# Substitutions in a minibinder against pyridoxal phosphate homeostasis protein

The binder covers a patch of helices and adjoining loops on a bacterial pyridoxal phosphate homeostasis protein. On this surface, a cysteine, a leucine and a proline lie among polar and charged side chains.

Target sequence: MSQTLVNNNLHEIQTNIAHSKVKIVAVTKYYGLSAILAGYEAGIRDFGESRAVDAIAKLEKLPENVRQNSTFHFIGHLQSNKAEKVVKHFDVIESIDSLKIARAVSKAACELNKREKVLLQVNNAGEEQKSGYSKDVLRAEIQEIISLPGLDARGLMNIAPIDADEAKLAELFKDIREFRDELERSFNITLPELSMGMSNDYKIALREGATIIRIGRKLFK

Starting sequence of the 92-residue binder: MKVLMERKIDDKVYKFTKSKVNSPDVPYMIKVRFGDEALLVGWYDIRRKEYNIYVFRKEGENYLLSGFKSEEEVLKALEELLKKLVEEDKKR

This is the structural model for those sequences.
Amino acid sequence: MSQTLVNNNLHEIQTNIAHSKVKIVAVTKYYGLSAILAGYEAGIRDFGESRAVDAIAKLEKLPENVRQNSTFHFIGHLQSNKAEKVVKHFDVIESIDSLKIARAVSKAACELNKREKVLLQVNNAGEEQKSGYSKDVLRAEIQEIISLPGLDARGLMNIAPIDADEAKLAELFKDIREFRDELERSFNITLPELSMGMSNDYKIALREGATIIRIGRKLFK
Amino acid sequence: MKVLMERKIDDKVYKFTKSKVNSPDVPYMIKVRFGDEALLVGWYDIRRKEYNIYVFRKEGENYLLSGFKSEEEVLKALEELLKKLVEEDKKR
């Protein structure tokens, strides 16, 4: 991984986000350990991974200072039998999409004497492809999720369709923000985070109130 | 981690432990444990000013109990709940 490439790409992204208070999560799931090291040297402290086994093997090889000073986000589909390992190695799980997974993560976190920061993944695009809560299912389940002792529910996450145009993307991101606001009012809770926007659409997501953007290709290619 | 007490039921030893947690809203948890498995978790939520217990079930739904006024009430409730969970397991 070229350090100059990562430095230049990060600078471009930071210029485009300007005065927004947004967290950049560097998505390293398709890249080796060197991408994390180059990102860290460039000043990135948040890294996103999607496959528990591959990610943990990578994280265990990191220098201790890099691992201790970085925040690791699990952004892929989580199987319940991986919950303990993911909770042990990740600071944030952005991909909670069922009560079964929420309960497994909570139990693992309690057993490890932690509260795991989580985002609730919402599929608001009508795609049968599928990871993420429907809004109706999340409305029905969120009261129990926020009562789970091992979870610190911090907000929502979505993954926008690959082929949506700008108008559709803006509609979807606005819809996630408004759904977050509805949940806050209906359940008298605070959900400060909106994790939405990736390499091709993060500027649109920022305009609609993203607090976390997840950037892979635009950082490392 | 501090062991508060142990209870032996039917040749099994259950530990009540108090542990600091890395959360500003929940400073500690009290767990009822069998080995490394948490069966019951009690805690104080600073934001909500509530003492709560969460019950993990092997079968059936997990559930939350709220409205406890002190850690002492939580400990007493945890002991009673442990006895109920052990009795439920015997019926299976």

Strands and loops of the binder face the target mainly along Lys107 to Arg115 and Glu144 to Pro149. All structures and binding outcomes here are computational predictions, not measurements. Each variant is made from and compared with the baseline, the best design at that point.

## 1. V21R/D36E

V21R/D36E is expected to reduce affinity sharply. In the binder's loops, Val21 rests against target Asn113 and Lys114, while Asp36 grazes target Glu111. The variant cannot be placed reliably on the target. An arginine near target Lys114 and Arg115 may be repelled, but the effects of the two substitutions cannot be separated.

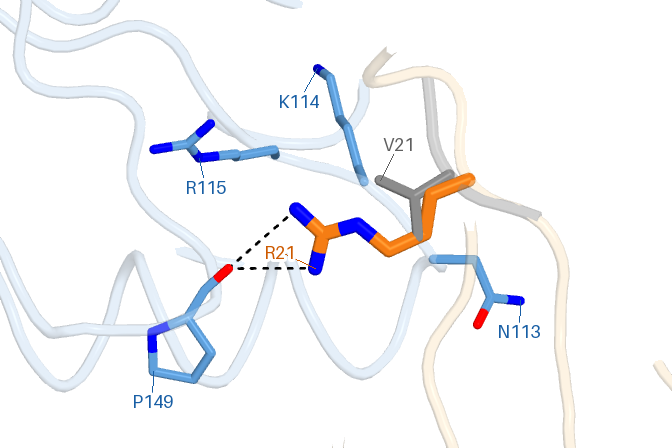
V21R beside target Asn113, Lys114 and Arg115, with the old side chain in gray, the new one in orange and target residues in blue. These views use one predicted model apiece and draw its polar contacts as dashes; the text follows the consensus of the predictions, so the two can differ.

## 2. M29F

Predicted affinity increases with M29F, which enters the baseline. Met29, on the binder's third strand, lies against target Cys110 and Pro149. Phenylalanine keeps these contacts and also reaches target Asn113. The broad, rigid ring probably covers this nonpolar patch better, outweighing losses elsewhere that include hydrogen bonds to target Asn113 and Glu111.

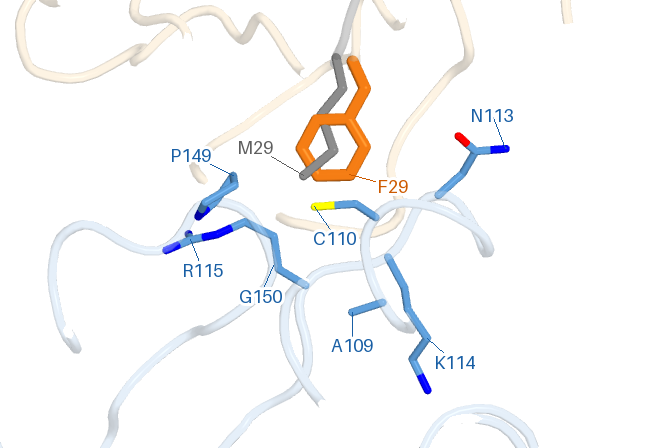
M29F with nearby target residues, including Cys110, Asn113 and Pro149.

## 3. L64F

L64F outperforms the baseline in silico and is carried forward. On the binder's sixth strand, Leu64 only brushes target Ser147, whereas phenylalanine settles against it. The larger side chain plausibly closes a gap.

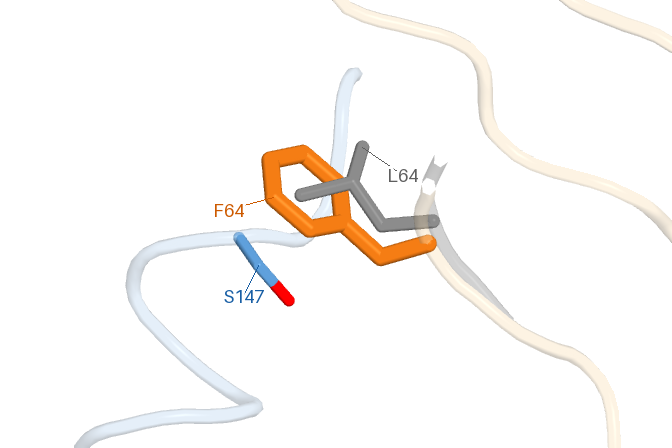
L64F next to target Ser147.

## 4. K20R

K20R leaves predicted affinity essentially unchanged and is not adopted. At this position on the binder's second strand, lysine and arginine alike make only marginal contact with target Asn113. The charge is also preserved, so the target probably meets much the same surface.

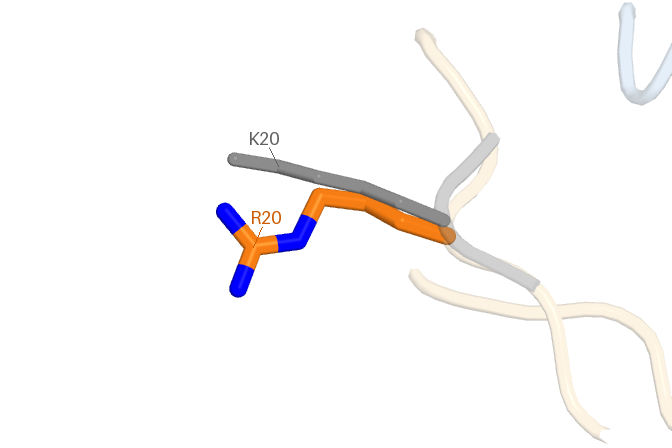
K20R, with no target residue close enough to be drawn.

## 5. Y54I

The Y54I variant is expected to be a much weaker binder. Tyr54, on the binder's fifth strand, spans target Leu148 and Pro149, but isoleucine reaches only Pro149. Binder Glu61 also ends up near the like-charged target Glu144. Reduced nonpolar coverage is the likely cost, perhaps compounded by repulsion.

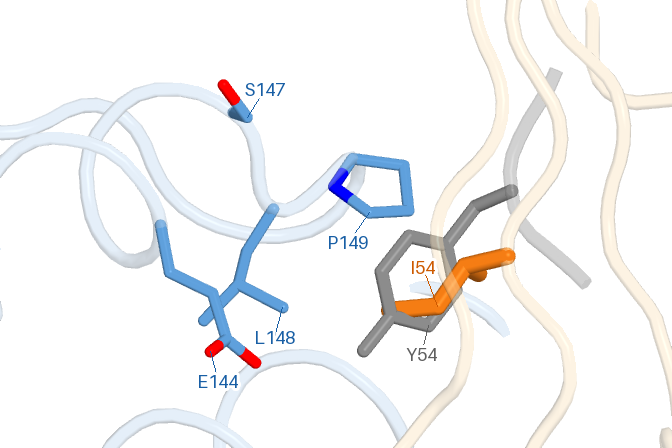
Y54I with target Glu144, Ser147, Leu148 and Pro149.

## 6. F56V

F56V is predicted to be harmful. Phe56, also on the binder's fifth strand, leans on target Lys107, whose long hydrocarbon stem can support a ring. Valine makes no lasting contact with the target and appears too short to reach it.

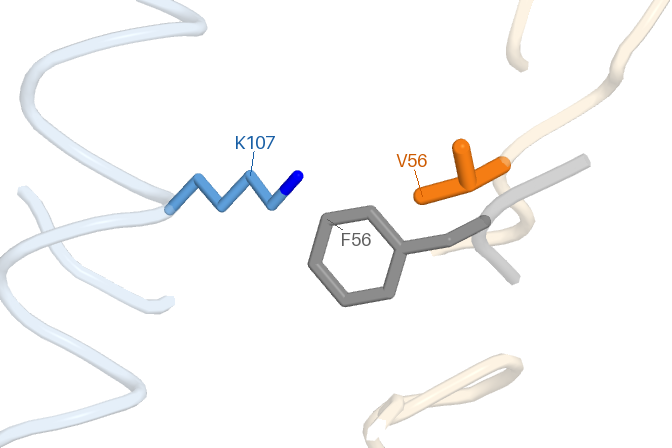
F56V next to target Lys107.

## 7. K20P/L40I

K20P/L40I is expected to enhance affinity, and both substitutions join the baseline. Binder Pro20 skims target Asn113 as the lysine does, and position 40, on the fourth strand, has no consistent target contact with either side chain. Elsewhere, binder Glu37 comes to rest against target Lys107. The contacts explain little here. Proline restricts the backbone and isoleucine favors strands, so an effect on the binder's shape is possible, but neither can be credited alone.

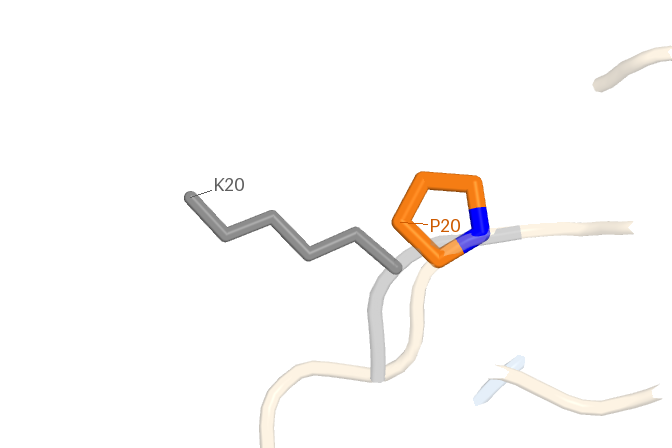
K20P, with no target residue within drawing range.

## 8. V26E

With V26E, predicted affinity decreases. Binder Val26 sits in a loop against target Arg115. Glutamate retains that contact and adds a salt bridge to the arginine, while the bridge between binder Glu61 and target Arg103 disappears. Exposed ion pairs compete with water, so the new one may not repay the loss elsewhere.

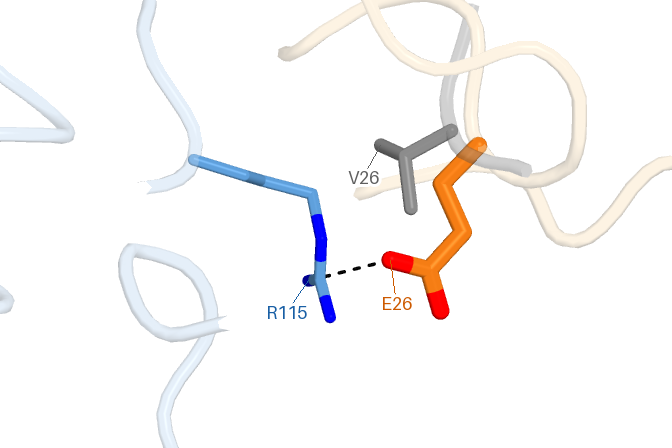
V26E next to target Arg115.

## 9. F56H

F56H underperforms the baseline in silico. Binder Phe56 now contacts target Lys107 and Pro149, and histidine holds on to neither. Salt bridges to target Lys107 and Arg103 are lost, although one forms with Glu111, along with a backbone hydrogen bond to Asn113. A smaller, more polar ring seems a poor match for this surface.

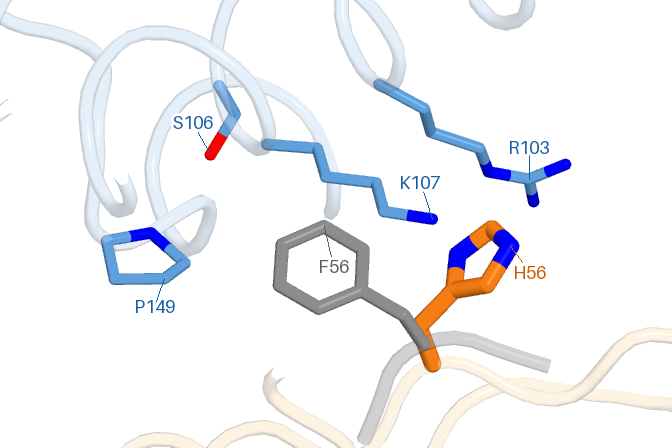
F56H with target Arg103, Ser106, Lys107 and Pro149.

## 10. K31E/F64A

Predicted affinity decreases steeply with K31E/F64A. Lys31, on the binder's third strand, donates hydrogen bonds to target Asn113 and the backbone of Cys110, while binder Phe64 covers target Ser147. No dependable bound arrangement emerges for the variant. A carboxylate cannot donate those bonds and alanine lacks the ring's reach, so either or both may be responsible.

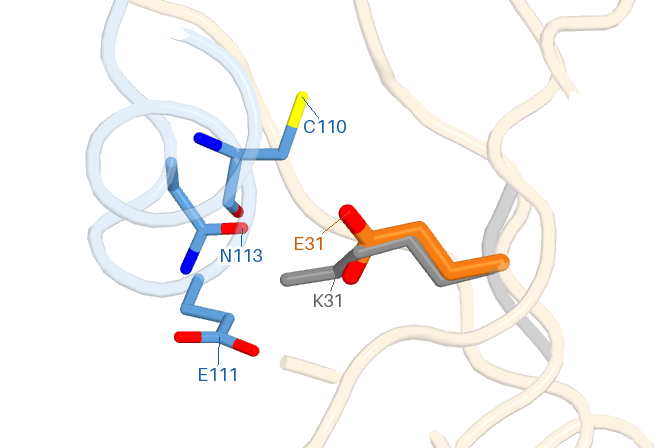
K31E, with the variant laid onto the earlier design's pose, beside target Cys110, Glu111 and Asn113.

## 11. F56Y

F56Y is expected to reduce affinity. Binder Phe56 fits closely against target Lys107 and Pro149, whereas tyrosine makes only glancing contact with these and with Ser106 and Cys110. Binder Val41 loses target Cys110, the salt bridge to Lys107 breaks, and like charges approach target Asp152 and Arg154. The added hydroxyl may shift the binder's seating. Together with valine and histidine, this suggests a preference for a large, wholly nonpolar ring.

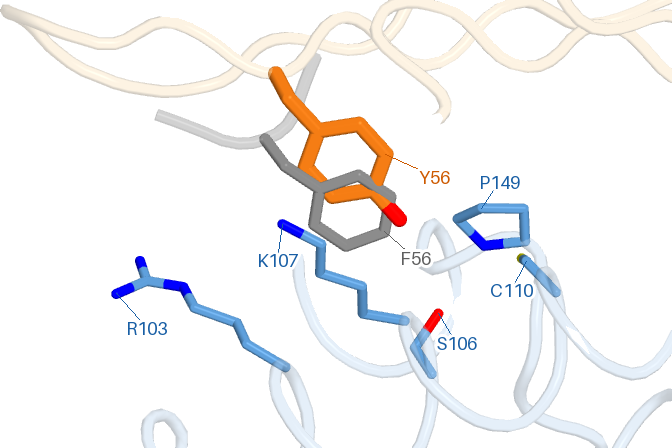
F56Y with target Arg103, Ser106, Lys107, Cys110 and Pro149.

## 12. N22S/D36H

N22S/D36H is predicted to be harmless but brings no clear gain, so the baseline stands. Binder Asn22 grazes target Asn113, and serine adds only a faint contact with Lys114. Binder residue 36 stays at the fringe of target Glu111. Both loop positions appear peripheral to the interface.

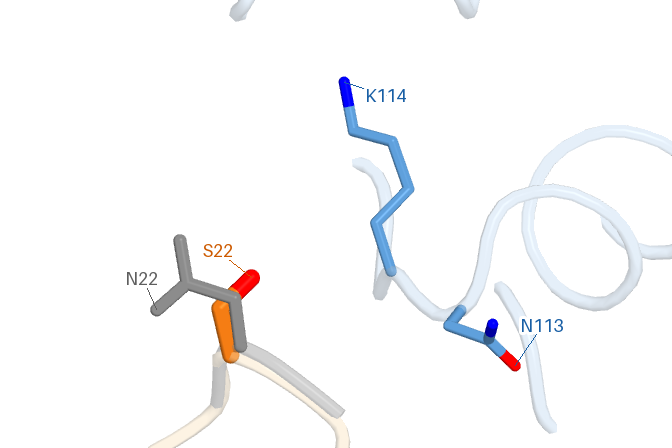
N22S near target Asn113 and Lys114.

## 13. D45E

D45E is predicted to be helpful and is kept. Neither acid at this position on the binder's fourth strand contacts the target consistently, so the effect is presumably indirect. Binder Phe29 gains contact with target Lys114, binder Phe56 gains Ser106, and binder Arg33 forms a salt bridge with Glu111. In exchange, binder Glu37 releases target Lys107, and the backbone of binder Ala38 loses its hydrogen bond to Glu111. How the longer side chain causes this shift is unclear.

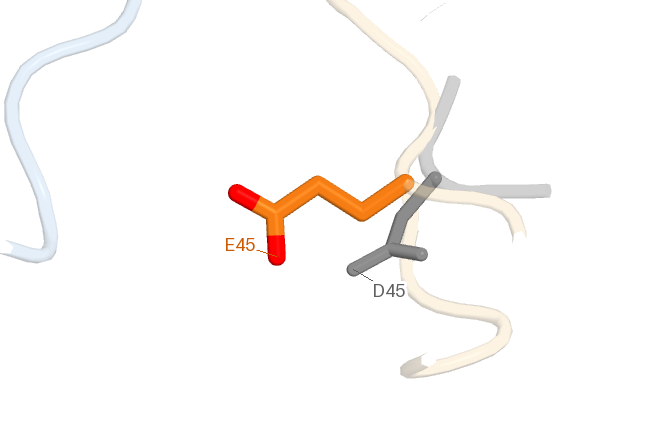
D45E, with no target residue near enough to appear.

## 14. R47K/F64Y

R47K/F64Y underperforms in silico by a wide margin. Binder loop residue 47 lacks a stable target contact before and after, and Tyr64 meets target Ser147 as Phe64 does. Elsewhere, the contact changes that accompany D45E are reversed. The new hydroxyl may disturb the fit, but the local contacts do not explain so large a drop, and R47K cannot be excluded.

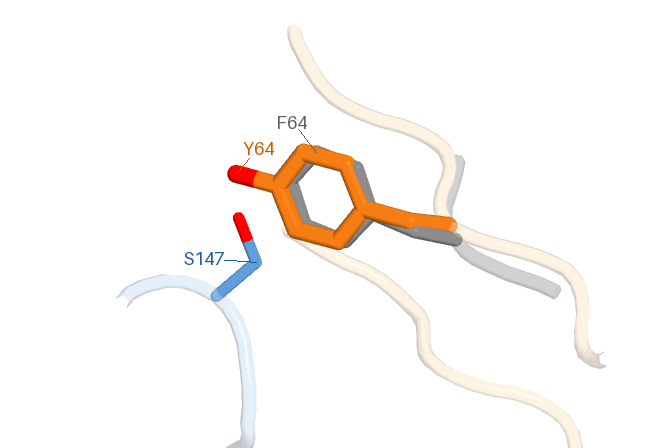
F64Y next to target Ser147.

## 15. V41A

V41A is expected to give a far weaker binder. Val41, on the binder's fourth strand, touches both target Cys110 and Pro149, while alanine keeps only Pro149. Binder Phe56 also loses target Ser106, and the salt bridge to Glu111 gives way to one with Lys107. Trimming the valine probably leaves a cavity in the middle of the interface.

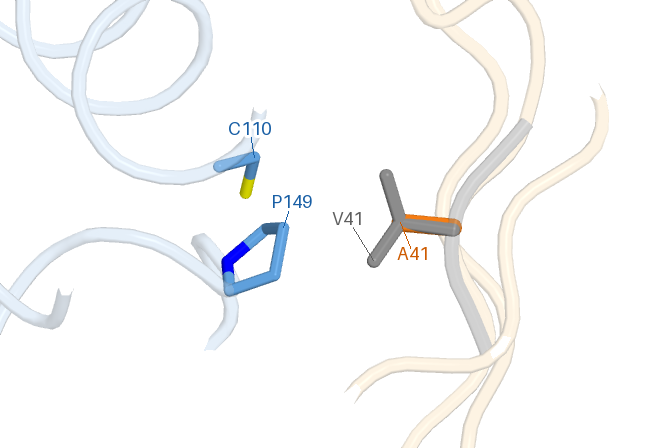
V41A with target Cys110 and Pro149.

## The final design and what the target favors

The best design carries K20P/M29F/L40I/D45E/L64F. Its interface is modelled with confidence, and its predicted affinity is far higher than that of the starting design.

Final sequence: MKVLMERKIDDKVYKFTKSPVNSPDVPYFIKVRFGDEALIVGWYEIRRKEYNIYVFRKEGENYFLSGFKSEEEVLKALEELLKKLVEEDKKR

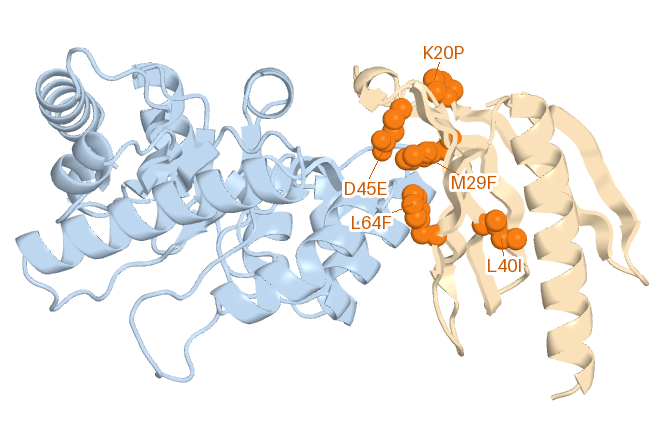
The final complex, with the target in pale blue, the binder in pale orange and side chains that differ from the start as orange spheres.

The predictions favor close nonpolar coverage of target Cys110, Leu148 and Pro149. The binder supplies it through Phe29, Val41, Tyr54 and Phe56, with Phe64 extending the surface to target Ser147. Phenylalanine is preferred to methionine at position 29, to leucine at 64, and to valine, histidine or tyrosine at 56. Smaller side chains at 41 and 54 are especially costly.

Around this center, the predictions support keeping binder Val21 against the target's loop and Lys31 as a hydrogen-bond donor, although each is altered only in a double substitution. They disfavor glutamate in place of binder Val26, despite its salt bridge. Positions with little or no target contact can still help, as K20P/L40I and D45E show, but the clearest predicted preference is to avoid shrinking the central side chains or making them more polar.